# A nanobody against the helical face of a DUF3820 protein

A glutamate stood out among the leucines, isoleucines and other mostly uncharged residues of a helical site on a bacterial DUF3820 family protein. This site was the target of a nanobody, which was mutated stepwise, each mutant being made from and compared with the best sequence so far, the working design. All structures and effects described here came from calculation, and none was measured in the laboratory.

Target sequence, possibly one domain of the protein: MQENGLNPQLLKDLVKMQMPFGKYKGRILCDLPVSYLEWFDAKGYPDGKLGMLLQTMHVIKINGLEDLLKPLKR

Starting nanobody: QVQLVESGGGLVQPGGRLRLSCAASGFTSPIKLMQWYRQSPGTERELVAAIIILSGLTDYGDSVKGRFTISRDNAKTTVYLEMNSLKPEDTATYYCSATVTRETYWGRGTQVTVSS

This is the structural model for those sequences.
Amino acid sequence: MQENGLNPQLLKDLVKMQMPFGKYKGRILCDLPVSYLEWFDAKGYPDGKLGMLLQTMHVIKINGLEDLLKPLKR
Amino acid sequence: QVQLVESGGGLVQPGGRLRLSCAASGFTSPIKLMQWYRQSPGTERELVAAIIILSGLTDYGDSVKGRFTISRDNAKTTVYLEMNSLKPEDTATYYCSATVTRETYWGRGTQVTVSS
């Protein structure tokens, strides 16, 4: 059984994709401050892939799941 | 009323397999994360597996990687834990949790006993 529901591209996007706008434009998504992600969580996330990635990153940070990203950050 | 109900526990021989289910109901906000934890008497709860509901991203405790698989149904209200190659060390009460933003809800647990 393969790793269900996860594709490696989602993890790669979190560690490579840059925030395209706002206060932290240019910052890698996995390096966004948790307070900024919480602001999106309260206000609403962008539509589409970016919003899904930001929501995922918020869940990762507030639930202590950063180990998922370790293999890709090197 | 928020409820998490685990099922599928039982007695199994070493090398055997079990499938646990956790059905979530009564949530008024979207569940963001579901997890399985386990606890043996005299120990702290140990993370077994996690799934981020929106993305399907999964994570596992080191002691169960390659043997256990977490998954979710299409409705995203039930998660499963497929447990293969079970060992006596896997004996524990297994708990399901569901997290809505920062609030985490727990089920009552289901007993898994791996014994000859």

Residues are numbered sequentially along each chain, without an antibody numbering scheme. In the starting model, K32 of the binder's CDR1 formed a salt bridge with target D41, and its neighbour L33 lay against target N63 and L65. CDR2 met the helices through I52, L54, S55, L57 and D59, while R102 of CDR3 paired with the target's glutamate, E38.

## 1. Aspartate at position 54

L54D was computed to be highly unfavorable. The CDR2 leucine had rested against target M52 and Q55, and the mutant could not be placed reliably on the target. A carboxylate is costly to strip of water, and probably found no compensating partner here.

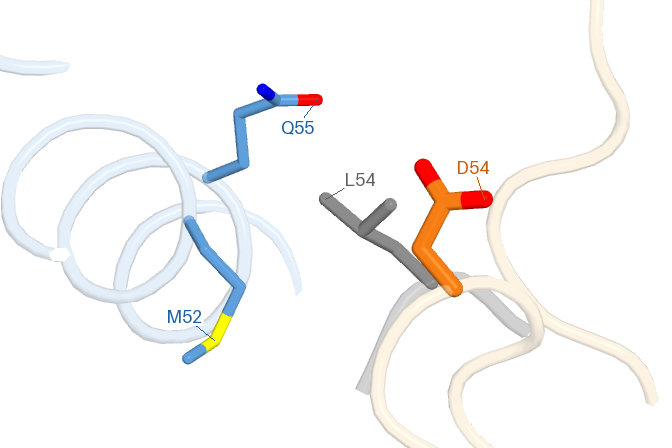
L54D laid onto the earlier pose near target M52 and Q55, with the old side chain gray, the new one orange and target residues blue. Here and below, any dashes link polar atoms that lie close in one sampled model; the text counts only contacts that most of the models share.

## 2. Phenylalanine at position 56

G56F left the modelled interaction essentially unchanged. The CDR2 glycine had only grazed target G5, whereas the phenyl ring lay against target N4. There was evidently room for bulk, but covering a polar amide with a ring seemed to earn little. Glycine was kept.

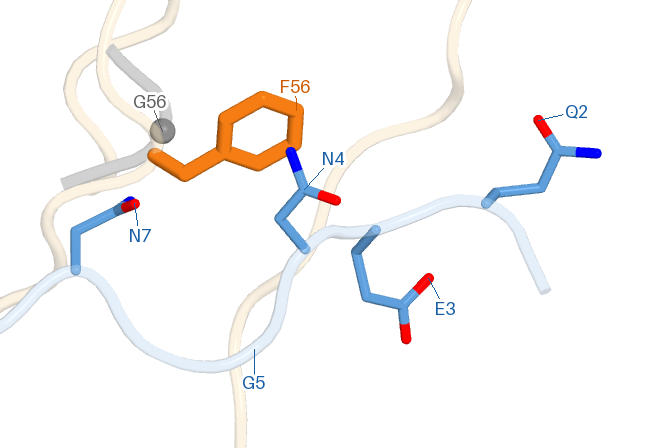
G56F beside target Q2, E3, N4, G5 and N7.

## 3. Methionine at position 102

R102M brought a large predicted loss. The CDR3 arginine had combined a salt bridge to target E38 with packing against target I62, and no dependable binding geometry emerged without it. Methionine offers a long nonpolar chain but no charge, which suggested that the ion pair was the important part.

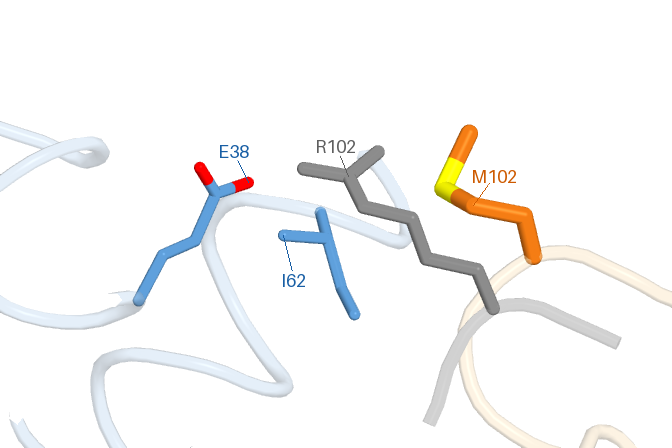
R102M with target E38 and I62.

## 4. Asparagine at 54 and lysine at 55

With L54N and S55K together, the modelled interface deteriorated severely. Binder L54 had contacted target M52 and Q55, and binder S55 had sat against target T56; the mutant's position on the target was uncertain. Either the loss of nonpolar surface or the arrival of a long, charged chain could have been responsible.

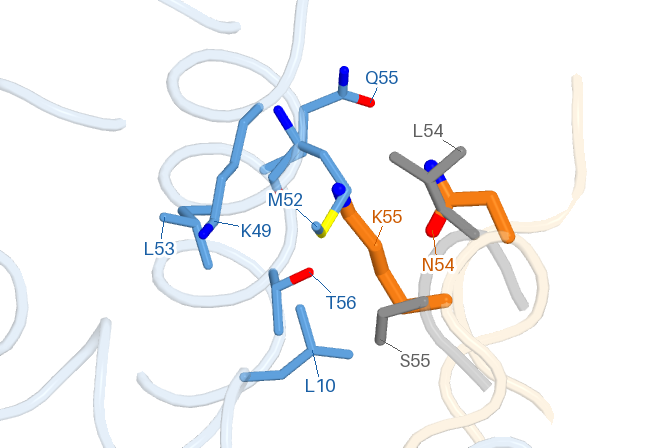
L54N and S55K laid onto the earlier pose, near target L10, K49, M52, Q55 and T56.

## 5. Asparagine at position 57

L57N made a much poorer predicted binder. The CDR2 leucine had packed against target L11, and the mutant yielded no trustworthy complex. Asparagine is branched like leucine, but its amide needs hydrogen-bond partners that a leucine side chain cannot supply, so polarity was the likely problem.

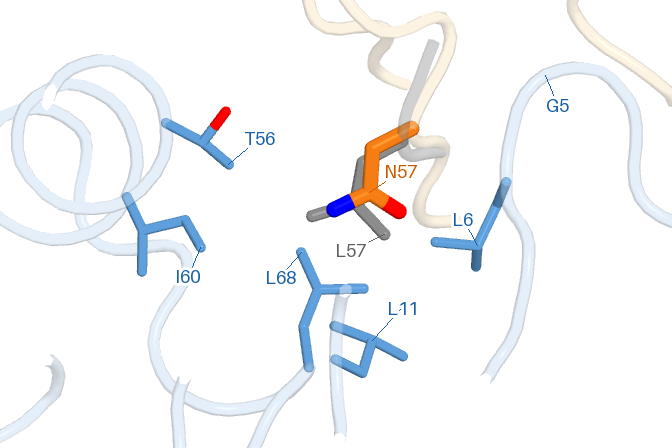
L57N laid onto the earlier pose, near target L6, L11, T56, I60 and L68.

## 6. Aromatic rings at 54 and 57

L54Y and L57F in combination weakened the modelled interaction drastically. The two binder leucines had covered target M52, Q55 and L11, and with rings in their place no arrangement could be assigned with confidence. Both positions remained largely hydrophobic, so size or shape probably interfered, although the mutant did not show at which one.

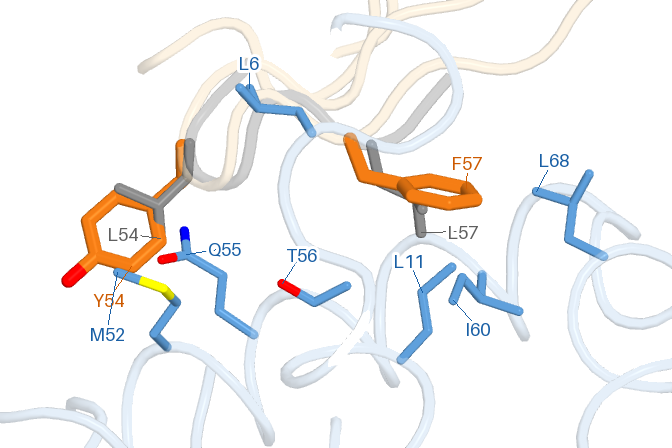
L54Y and L57F among target L11, M52, Q55, T56 and I60.

## 7. Methionine at position 52

I52M was computed to be strongly unfavorable. This CDR2 isoleucine had nestled against target V59, I60 and L65, while the methionine mutant lacked a well-defined placement. Hydrophobicity alone was apparently insufficient: a compact, β-branched side chain may have fitted this patch in a way that a longer, flexible one could not.

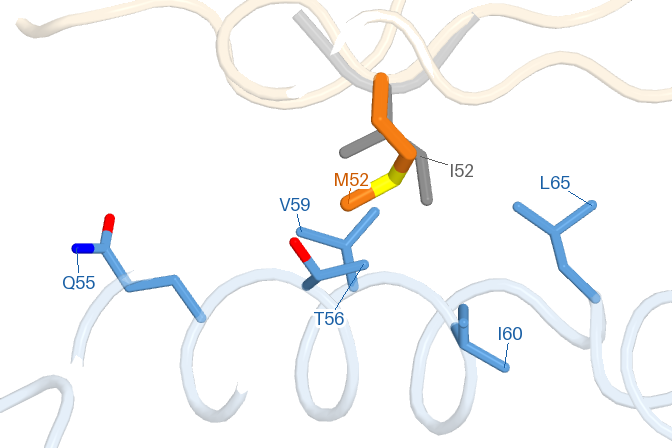
I52M laid onto the earlier pose, near target T56, V59, I60 and L65.

## 8. Asparagine at 56 and serine at 99

G56N with T99S gave a predicted gain. Where the glycine had scarcely reached target G5, binder N56 formed a hydrogen bond with target N4. Position 99 in CDR3 brushed target N63 both before and after. The new polar contact was a plausible source of the gain, but the mutations were not tested singly. Both entered the working design.

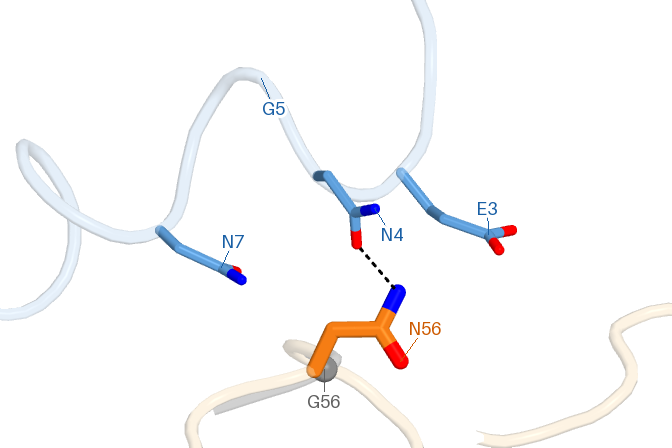
G56N beside target E3, N4, G5 and N7.

## 9. Phenylalanine at position 55

The modelled interface deteriorated sharply with S55F. The small CDR2 serine had lain against target T56, and its replacement left the docking unresolved. As with the earlier lysine, a large side chain may have found too little space between loop and helix.

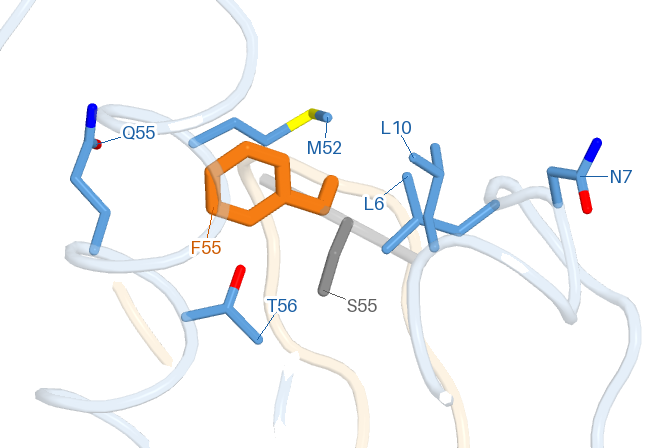
S55F near target L10, M52, Q55 and T56.

## 10. Asparagine at position 52

I52N caused a large predicted loss. The nanobody adopted a different orientation, in which the asparagine made only glancing contact with target M52 and Q55 and the isoleucine's packing on target V59, I60 and L65 was gone. Taken with I52M, this suggested that the patch selected for both nonpolar character and shape.

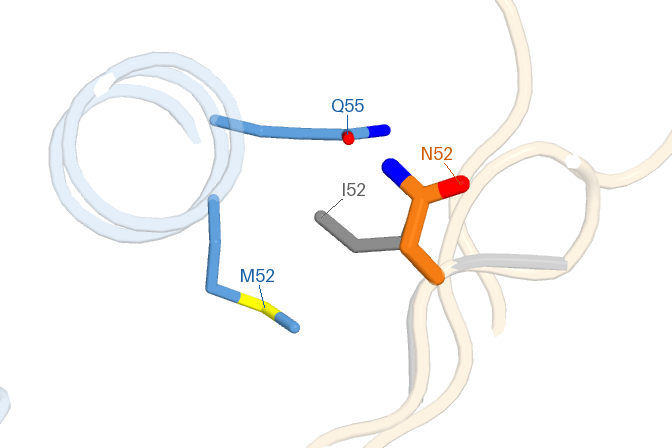
I52N near target M52 and Q55, with the previous binder laid onto the new pose.

## 11. Alanine at 55 and glycine at 56

S55A combined with the reversion N56G was a poorer predicted binder. Alanine only skimmed target L10 and T56, where serine had packed against the threonine, and glycine gave up the hydrogen bond to target N4. A new hydrogen bond from binder T101 to target D41 did not make up the difference. Either mutation might have carried the cost, and S55 and N56 both stayed.

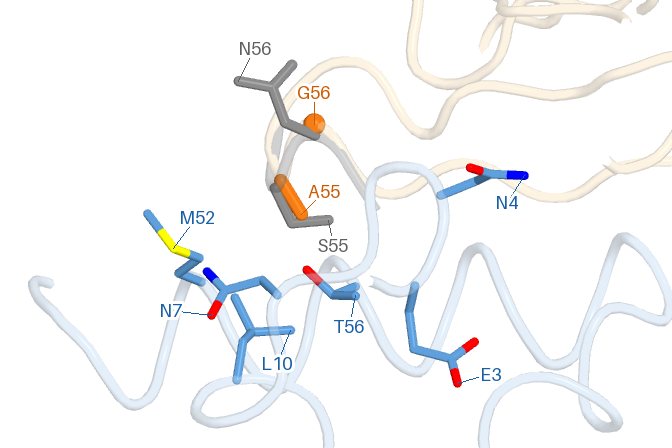
S55A and N56G with target N4, L10, M52 and T56.

## 12. Histidine at 32 and leucine at 101

K32H with T101L made the modelled interaction much weaker. Binder H32 still lay against target V59 but lacked the lysine's salt bridge to target D41. In CDR3, L101 stayed only loosely in touch with target D41 and I62, much as threonine had, and binder N56 gained packing on target N4. Histidine is shorter than lysine and mostly neutral, so the lost charge may have contributed, as may a leucine placed beside an aspartate.

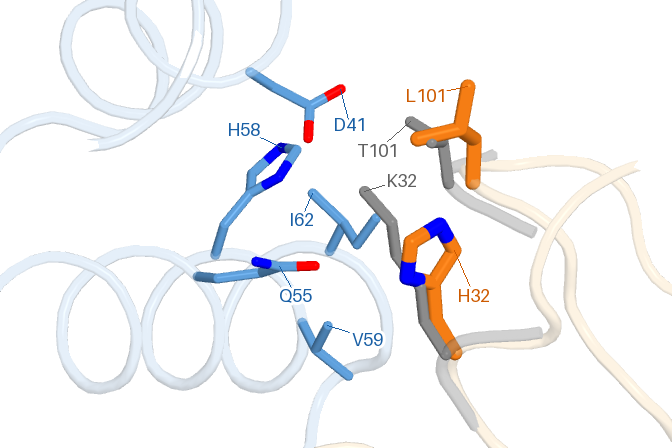
K32H and T101L near target D41, H58, V59 and I62.

## 13. Leucine at position 59

D59L was computed to be favorable. The CDR2 aspartate had lain against target L68, and leucine engaged both L65 and L68, presumably a better match for these nonpolar residues. The nanobody also shifted, bringing binder L33, L47 and I52 against target V59, L68 and T56, respectively. Binder I52 left target L65, and binder K32 lost its contact with target V59 and its salt bridge to D41. That bridge was therefore not indispensable in this arrangement. L59 was carried forward.

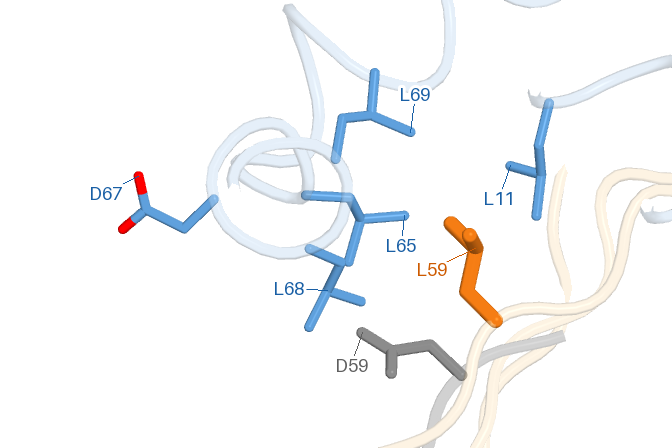
D59L among target L11, L65, D67, L68 and L69.

## 14. Histidine at position 104

T104H was computed to be about neutral. Threonine and histidine alike only grazed target N63, as might be expected of a CDR3 position on the rim of the interface. The working design retained threonine.

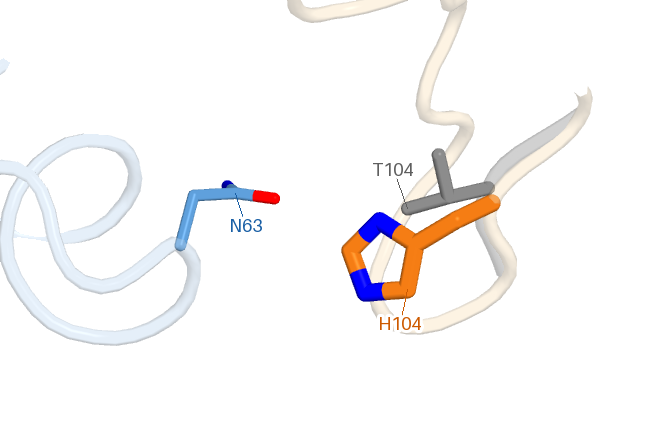
T104H beside target N63.

## 15. Proline at position 54

With L54P the modelled interaction became weaker. Proline kept the leucine's contact with target Q55 but no longer packed on target M52. Its ring also restricts the backbone and removes an amide hydrogen, either of which could have disturbed CDR2.

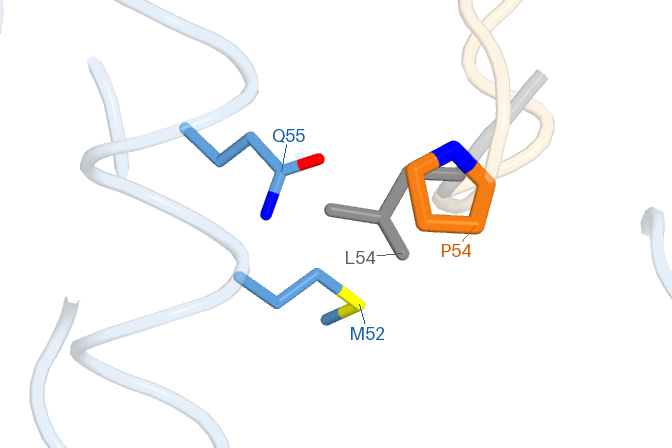
L54P with target M52 and Q55.

## 16. Valine at position 54

L54V improved the modelled interface. Like proline, valine packed against target Q55 and gave up target M52, so the contacts did not explain the opposite outcomes. A compact nonpolar side chain without proline's backbone constraint may have suited the loop best. V54 joined the working design.

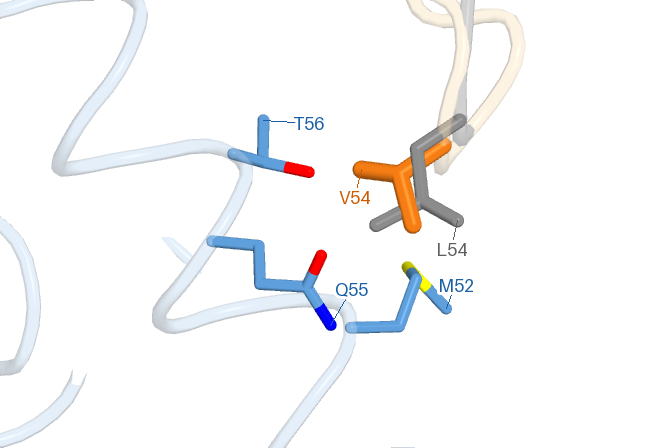
L54V near target M52, Q55 and T56.

## 17. Asparagine at position 101

T101N produced no appreciable predicted gain or loss. Slight contacts with target D41 and I62 gave way to equally slight ones with I62 and N63, while binder R102 settled against target I62. One small polar residue seemed as good as another here, and T101 remained.

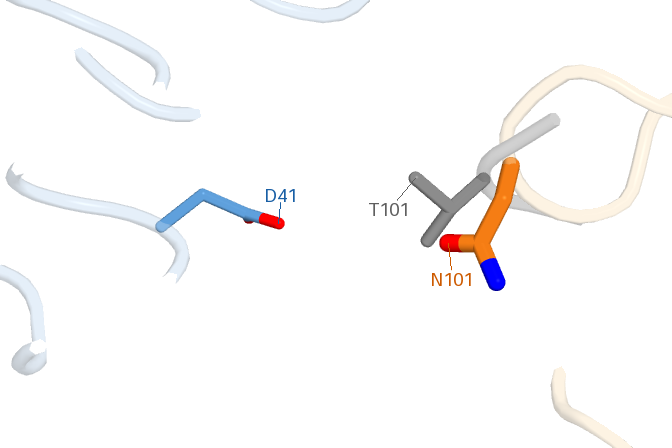
T101N beside target D41.

## 18. Glutamate at position 59

L59E resulted in a predicted loss. Glutamate still reached target L68 but gave up target L65, which binder I52 contacted once more. This resembled the pattern with the original aspartate and supported the inference that a carboxylate was ill suited to these leucines. L59 was retained.

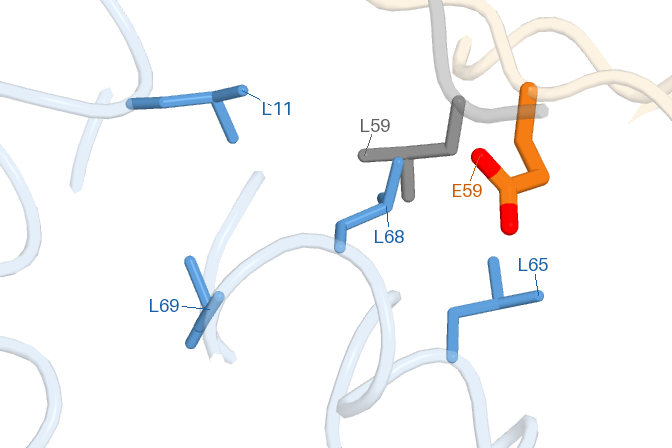
L59E among target L11, L65, L68 and L69.

## What the target favored

The best design carried L54V, G56N, D59L and T99S. It was a far better predicted binder than the starting nanobody, and its interface was modelled with confidence.

Final nanobody: QVQLVESGGGLVQPGGRLRLSCAASGFTSPIKLMQWYRQSPGTERELVAAIIIVSNLTLYGDSVKGRFTISRDNAKTTVYLEMNSLKPEDTATYYCSASVTRETYWGRGTQVTVSS

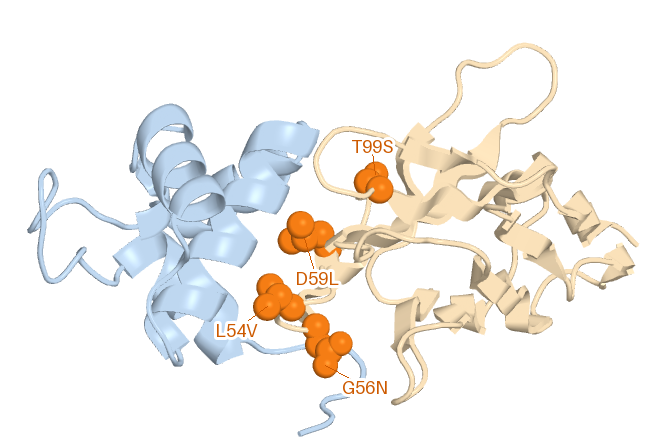
The final complex, with the target pale blue, the binder pale orange and side chains that differ from the start shown as orange spheres.

The predictions favored a closely fitted, mainly aliphatic CDR2. In the final model, binder I52 covered target T56, V59 and I60; binder L57 met target L10, L11 and T56; and binder L59 lay against target L65 and L68. Valine was the best residue tried at binder position 54, facing target Q55. Binder S55 packed against target M52 and T56 and hydrogen-bonded to the threonine, consistent with a need for a small polar side chain. From CDR1, L33 added packing on target V59, N63 and L65.

Positive charge was favored opposite the target's acidic residues. The evidence was clearest for binder R102 at target E38. The bridge from binder K32 to target D41 was present again in the final model, but its value was never isolated. Asparagine at binder position 56 was a reasonable choice with similar uncertainty, since its hydrogen bond to target N4 was not among the final model's main contacts. Binder positions 101 and 104 tolerated the polar replacements tried.

The predictions argued against acidic residues at binder positions 54 and 59, asparagine at 52 or 57, methionine at 52 or 102, proline at 54, bulk at 55, and aromatic rings at 54 and 57 together. Overall, they favored compact nonpolar side chains matched in shape to the helices, with an arginine reaching the target's glutamate.